Client: The target is a bacterial BLUF domain-containing protein: MYQFCYASESTSSKADLLQDLTDILKKARDFNHPNQITGVLYFADGHFFQCLEGECLVLKALLTERLSKDSRHKNIKLFETKEIEQRTFGDWSMKYISKRSSIQQFCQEMGLEVFTPNDFNQEQVDALLLELSLIENEEQKLA

The starting minibinder is: MSEETKEKLRKFYLAEAKIIRKIQKKFERRLLRNKKSFPSKEAMQDGLDLVHLLAFFIDEMIISANNGEMEDAREDHQKLLYLIKEARENI

Here is the predicted structure of the unmutated complex.
């Protein structure tokens, strides 16, 4: 099983942002669920970060056929593809996480005032994934 | 727009943000407490999205109001009222 991570920049206007986020999540889930894809989407400061989990060829097809052609983001940066033994976000066709103080603090500790994952190296992406997994674990405990 | 009017609107939107934050936290607690009672995983996921979108636009409204961007604050407030309605119907 494989993990794809990518960052991108939103092209949505402020007026369209709610509708665009809602539509992105719906379309992602409609594709991901029947294809056994799970993952997380984090959005802050005009930037997306996504981590997707599933079969390698299906994830590559998703990137080339859908994500790269979506006009609601630009400047897609793909990080290292990893083989994984277990899903981190396995309950979610796409888990949406909004801007969060723990992620803001993580960025500040790296010397960043805003969330700019397009500028991250792989070590910073791996650390971000850990932070997002801790958020998921905390939300599972509160249930 | 006058500076006096901007300050009145800033105070209004900051007060609204406090009220809506309390509403958002009540929805979050209800959603997580009742996780297993949802009719499907999709319905639970939709409910959690509403909670996260509320949190996001509360912060956007606070930023816009503090920056004197009152048309942006008004738009954020309208989005929040819509999201509250959706949360009441689905959570």
């Amino acid at each position: 099983m494989y993990q794809f991570c990518y960052a991108s920049e939103s092209t949505s206007s402020k007026a369209d942002l709610l509708q665009d986020l809602t539509d992105i999540l719906k379309k992602a889930r409609d594709f991901n669920h029947p294809n056994q894809i799970t993952g997380v989407l984090y959005f802050a400061d005009g930037h997306f970060f996504q981590c997707l989990e599933g079969e390698c060829l299906v994830l590559k097809a998703l990137l080339t056929e859908r994500l790269s052609k979506d006009s609601r983001h630009k400047n897609i940066k793909l990080f290292e593809t990893k083989e994984i033994e277990q899903r981190t976000f396995g309950d979610w066709s796409m888990k949406y996480i909004s801007k969060r103080s723990s992620i803001q603090q993580f960025c500040q500790e790296m010397g960043l005032e805003v969330f700019t994952p397009n500028d991250f190296n792989q070590e910073q992406v791996d650390a971000l994934l850990l932070e997002l997994s801790l958020i998921e674990n905390e939300e599972q405990k509160l249930a | 727009m006058s500076e006096e009017t901007k300050e009145k609107l800033r105070k209004f939107y900051l007060a609204e943000a406090k009220i809506i934050r309390k509403i958002q936290k009540k929805f979050e607690r209800r959603l997580l407490r009742n996780k297993k009672s949802f009719p499907s995983k999709e319905a639970m996921q939709d409910g959690l999205d509403l909670v996260h979108l509320l949190a996001f636009f509360i912060d956007e409204m606070i930023i816009s109001a503090n920056n004197g961007e009152m048309e942006d604050a008004r738009e954020d407030h309208q989005k929040l009222l819509y999201l509250i309605k959706e949360a009441r119907e689905n959570i």

Consultant: All structures and binding outcomes here are computed predictions, not measurements.

Client: What does the binder replacement E42R do?

Consultant: Predicted binding is essentially unchanged, so the starting design stays. Glu42, in the binder's second helix, has no steady target contact. Arginine reaches the target's Arg29 and forms a salt bridge with Asp30, but nearby Lys26 shares its charge, which may cancel the benefit.

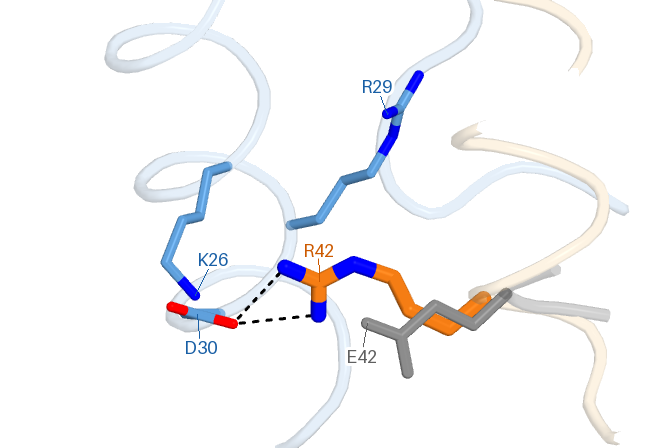
E42R, with the old side chain gray, the new one orange, and target Lys26, Arg29 and Asp30 blue. In every panel, a dashed line is a polar contact in that particular model; the text goes by what most predictions agree on, which may be fewer bonds.

Client: And Q45T, one turn along that helix?

Consultant: Predicted binding is greatly improved, making this the best design so far. Like glutamine, threonine rests against target Arg29 and Trp92. Although binder His52 loses a backbone hydrogen bond to target Ser98, binder Lys41 now meets Trp92, and Glu42 hydrogen-bonds to target Ser93. The shorter side chain may let these neighbours settle closer.

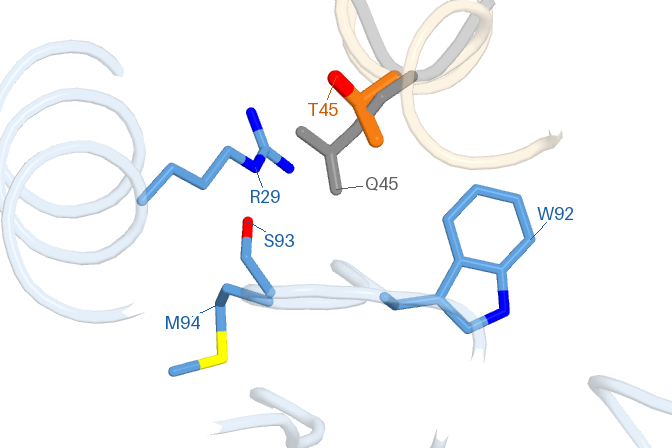
Q45T beside target Arg29, Trp92, Ser93 and Met94.

Client: Keeping Thr45, what about F56A with K79E?

Consultant: Expect a much weaker binder, with no reliably modelled placement, so both are dropped. Alanine removes the ring that lies against target Leu17 and Phe43. Glutamate reverses the charge of Lys79, which touches target Leu18 and bonds to the Lys14 backbone. Either replacement could be responsible.

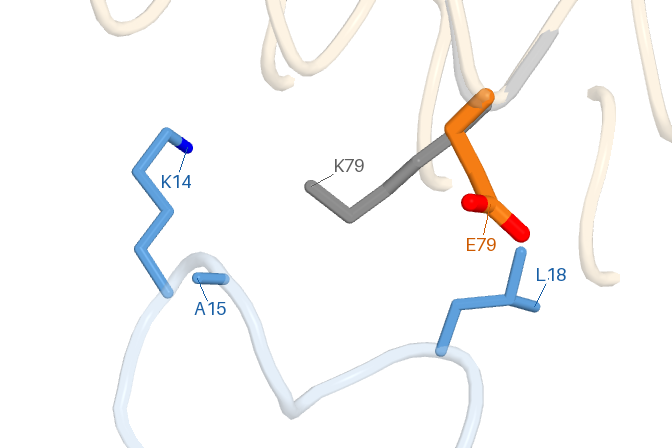
K79E laid onto the earlier pose, near target Lys14, Ala15 and Leu18.

Client: How does H52S fare?

Consultant: It is predicted to be harmless, but is not adopted. His52 touches target Tyr96 and hydrogen-bonds to Arg100 and Glu139. Serine keeps the Tyr96 contact and exchanges those bonds for a backbone hydrogen bond to target Ser98, apparently an even trade.

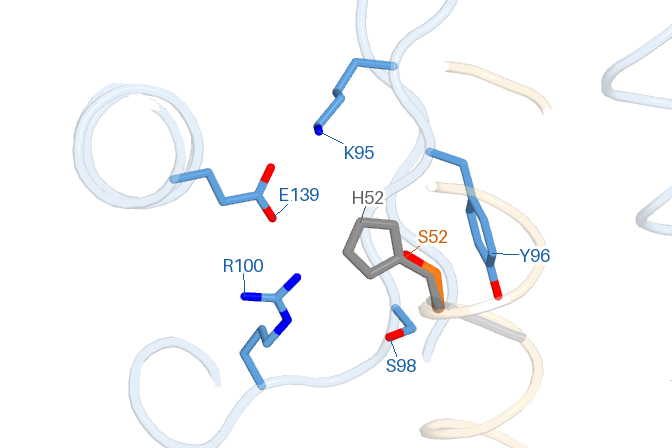
H52S among target Tyr96, Ser98, Arg100 and Glu139.

Client: What about E75I, in the third helix?

Consultant: This replacement is predicted to be helpful and is carried forward. Glu75 only grazes target Ala15, whereas isoleucine leans against target Lys14, as binder Asp76 now does too. Lysine has a long hydrocarbon stem beneath its charge, which plausibly suits a nonpolar neighbour.

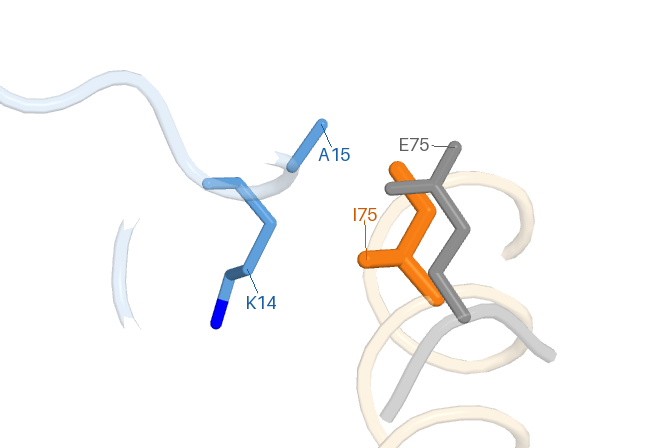
E75I beside target Lys14 and Ala15.

Client: What happens with E42Q?

Consultant: Predicted binding is reduced, so Glu42 stays. Glutamine loses both the side-chain and backbone hydrogen bonds to target Ser93, and binder Lys41 gives up its salt bridge to target Asp91 and its contact with Trp92. Since the size hardly changes, the carboxylate is probably the better acceptor for this loop.

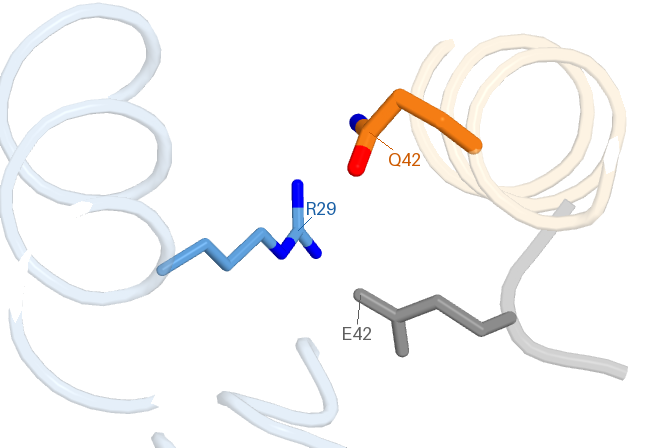
E42Q near target Arg29, with the old binder laid onto the new pose.

Client: And D72N, in the third helix?

Consultant: This step leaves predicted binding about the same, and Asp72 is retained. Both side chains sit against target Lys14, suggesting that this contact does not need a negative charge.

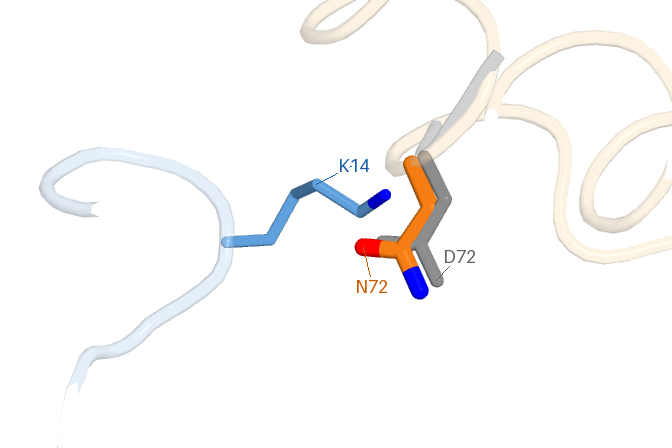
D72N beside target Lys14.

Client: Suppose T45Q is combined with L48A?

Consultant: The pair is predicted to be very harmful and is set aside. Gln45 adds hydrogen bonds to target Arg29 and the backbone of Ser93 and Met94, but binder Lys41 loses its Asp91 salt bridge and Trp92 contact. Ala48 still touches target Trp92, with less nonpolar surface to offer than leucine. This step cannot separate the two effects, but new hydrogen bonds evidently do not guarantee a gain.

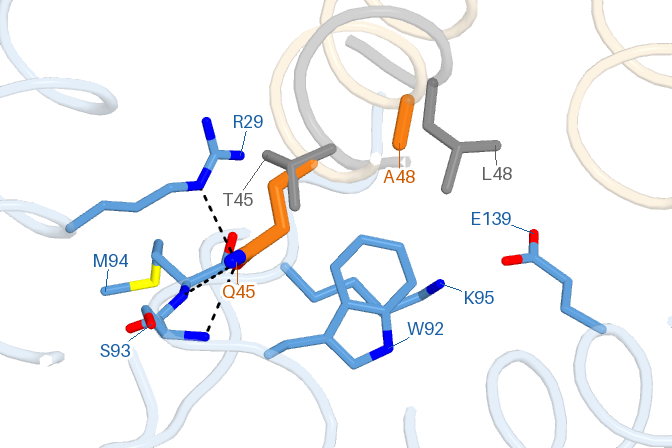
T45Q and L48A near target Arg29, Trp92, Ser93 and Met94.

Client: What about K35H with T45M?

Consultant: A weaker binder is expected, so neither is kept. Lys35, in the first helix, hydrogen-bonds to the backbone of target Gln140, while histidine finds no steady partner. Met45 still meets target Arg29, but binder Lys41 loses hold of target Asp91 and Trp92. Shorter reach at 35 or extra bulk at 45 could explain it.

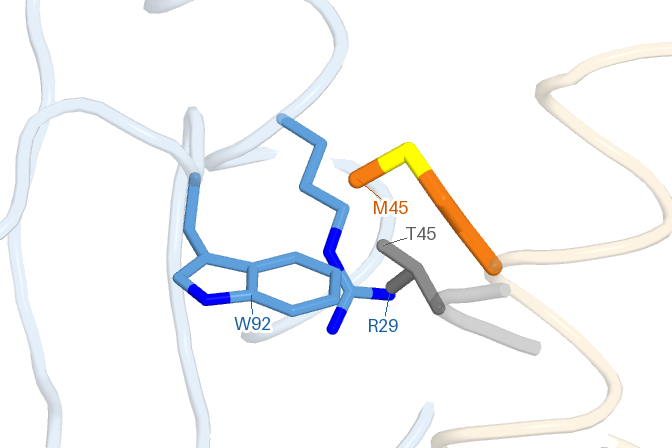
T45M beside target Arg29 and Trp92.

Client: How does D72W compare?

Consultant: It is predicted to be harmful, and Asp72 remains. Tryptophan also touches target Lys14, but binder Ile75 and Asp76 stop nestling against that lysine. As asparagine is tolerated, the likely problem is the large ring displacing its neighbours.

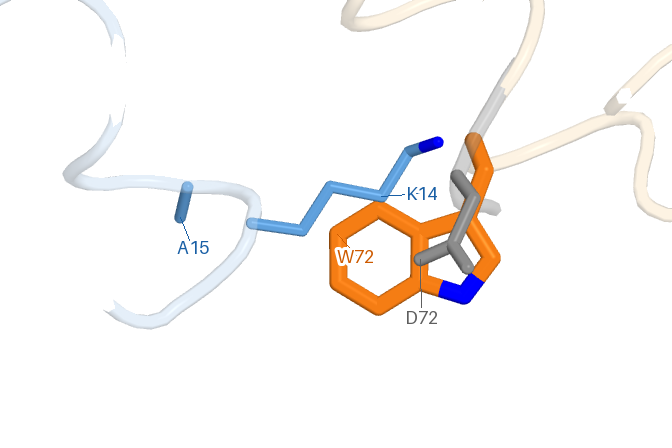
D72W near target Lys14 and Ala15.

Client: And I63Y together with K79Y?

Consultant: Predicted binding is improved, and both enter the best design so far. Lys79 touches target Leu18 and bonds to the Ala15 backbone. Tyrosine keeps both contacts and adds hydrogen bonds to the backbone of target Lys14 and Leu17. Ile63 only brushes target Lys99 and Tyr63 has no steady contact, so position 79 looks the likelier contributor, though this step does not isolate it.

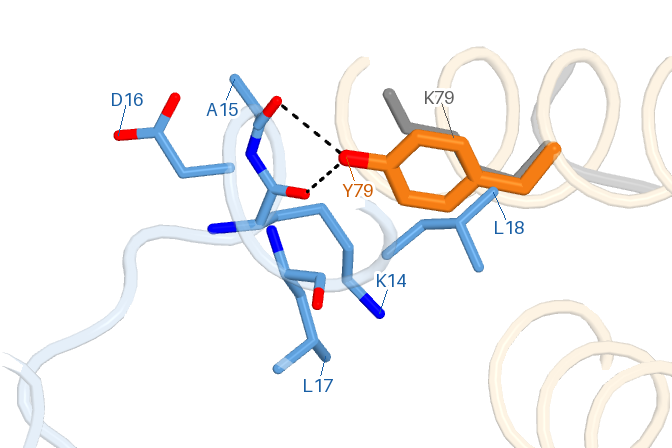
K79Y beside target Lys14, Ala15, Asp16, Leu17 and Leu18.

Client: What does E42R do on this background?

Consultant: Here it reduces predicted binding and is dropped. Arginine finds no steady contact, the hydrogen bonds to target Ser93 vanish, and binder Lys41 loses its salt bridge to target Asp91. In the starting design Glu42 has no such bonds to lose, which may be why the same replacement is harmless there.

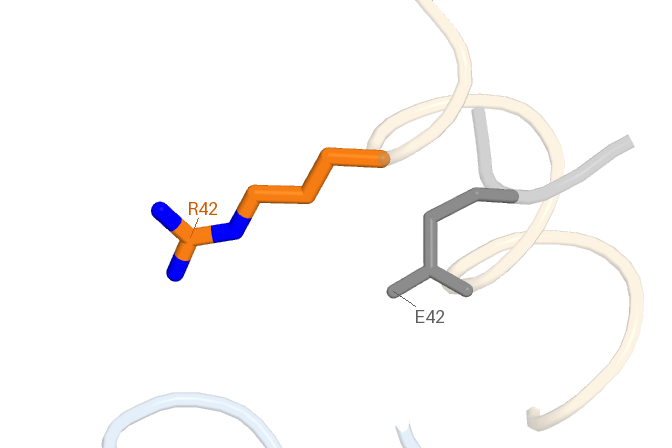
E42R, with the old binder laid onto the new pose and no target residue close enough to draw.

Client: What about T45Q alone?

Consultant: That is expected to give a weaker binder, so Thr45 stays. Glutamine keeps target Arg29 and adds a contact with Trp92, yet binder Lys41 parts from target Trp92 and Gln140, and binder Lys35 loses its bond to Gln140. Again, a longer side chain at 45 seems to unsettle its neighbours.

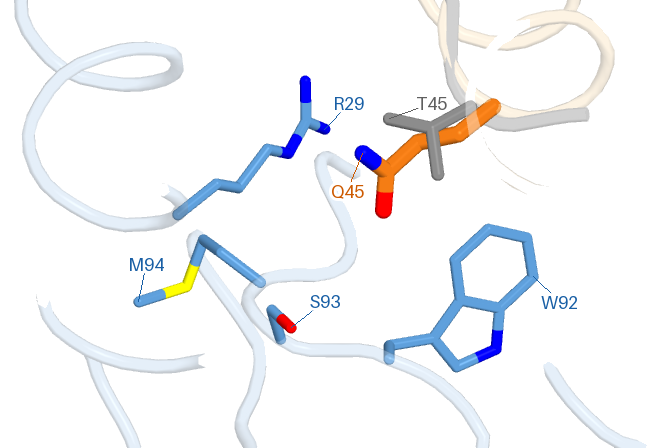
T45Q beside target Arg29, Trp92, Ser93 and Met94.

Client: And E42R and T45Q together?

Consultant: The combination is predicted to be harmful and is not kept. Arg42 forms a salt bridge with target Asp30, and position 45 shifts from target Arg29 to Trp92. That apparently fails to repay the lost bonds to target Ser93 and the contacts that binder Lys35 and Lys41 give up.

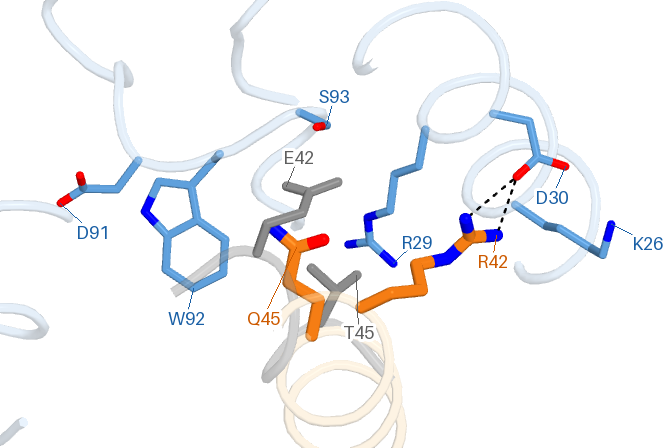
E42R and T45Q near target Arg29, Asp30, Trp92 and Ser93, with the old binder laid onto the new pose.

Client: What does K41Y do?

Consultant: Predicted binding is sharply reduced, so Lys41 stays. Lysine lies against target Asp91, Trp92 and Gln140, pairing its charge with Asp91. Tyrosine touches Trp92 and bonds to the backbone of target Ser93, but cannot form the salt bridge, and binder Glu42 loses its own bonds to Ser93. The ring may be taking its neighbour's place.

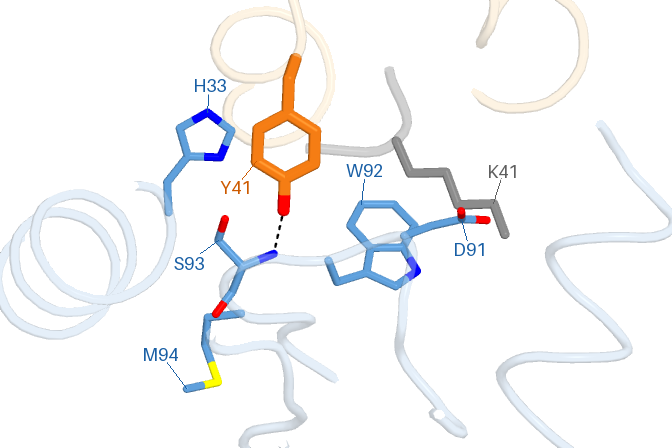
K41Y near target Asp91, Trp92 and Ser93, with the old binder laid onto the new pose.

Client: How about E60P with Y79F?

Consultant: This is expected to be a far weaker binder, with no dependable bound arrangement, and both are discarded. Proline removes Glu60's salt bridge to target Lys14 and may distort the second helix. Phenylalanine lacks the hydroxyl that Tyr79 offers the target backbone. Their shares of the loss are unknown.

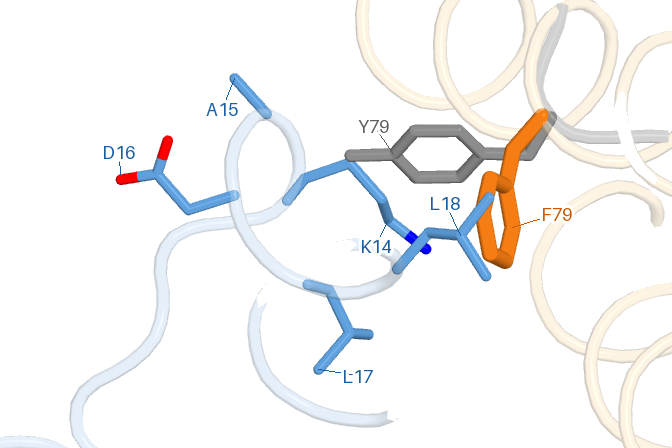
Y79F laid onto the earlier pose, beside target Lys14 through Leu18.

Client: And F56Q with F57M?

Consultant: These are predicted to be very harmful, leaving the binder's placement uncertain, and neither is kept. Both phenylalanines touch target Leu17, with Phe56 also meeting target Phe43 and Phe57 meeting target Leu18. Polar glutamine and flexible methionine probably cover this nonpolar patch poorly, though neither is tested alone.

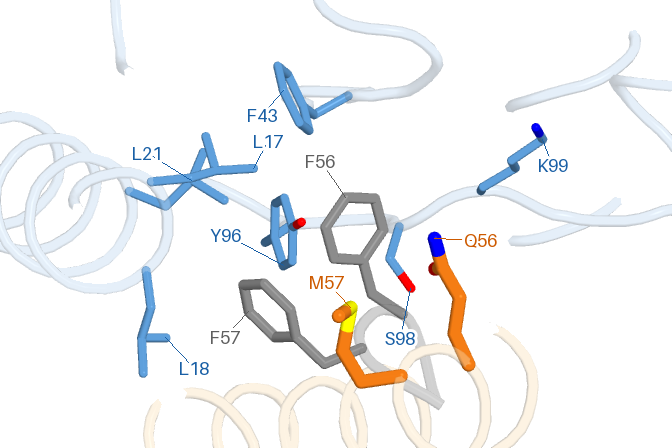
F56Q and F57M near target Leu17, Leu18, Phe43 and Tyr96.

Client: What happens with Y63I?

Consultant: Predicted binding is about unchanged, and Tyr63 stays. Isoleucine just skims target Lys99, where tyrosine has no steady contact. This points to K79Y as the source of the earlier paired gain.

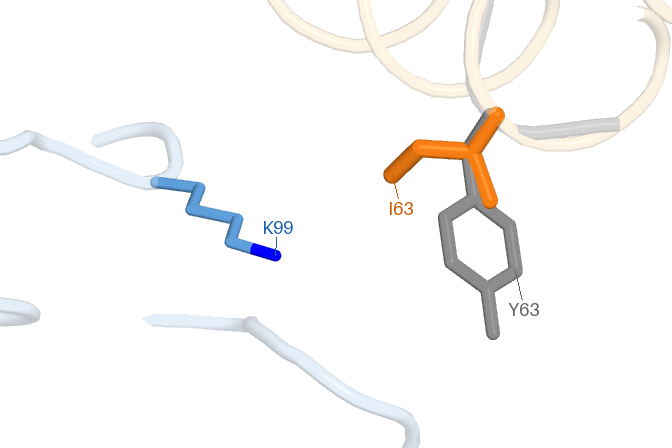
Y63I near target Lys99.

Client: Which design is best overall?

Consultant: The one carrying Q45T, I63Y, E75I and K79Y, which is expected to be a much stronger binder than the start: MSEETKEKLRKFYLAEAKIIRKIQKKFERRLLRNKKSFPSKEAMTDGLDLVHLLAFFIDEMIYSANNGEMEDARIDHQYLLYLIKEARENI

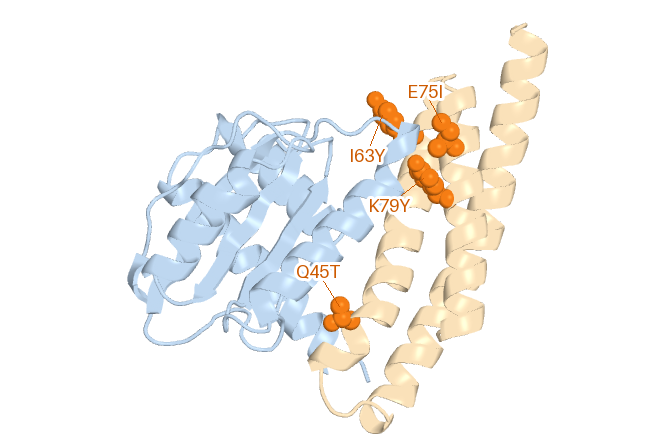
The final complex, with the target pale blue, the binder pale orange and side chains that differ from the start as orange spheres.

Client: So what does this target want from a binder?

Consultant: Around target Arg29 and the Asp91 to Ser93 loop, the predictions favor positive Lys41, a carboxylate at 42 and compact Thr45. Around target Lys14 to Leu18, they favor nonpolar Ile75 and Tyr79, whose ring and hydroxyl can serve both leucine and backbone. They also favor keeping aromatic Phe56 and Phe57 on the nonpolar patch, Leu48 against target Trp92 and Glu60 paired with target Lys14, though that evidence comes from paired replacements.

Binder positions 52, 63 and 72 tolerate some change. The predictions argue against tyrosine at 41, longer side chains at 45, a bulky ring at 72, probably proline within the second helix, and new contacts made at the expense of a neighbour's.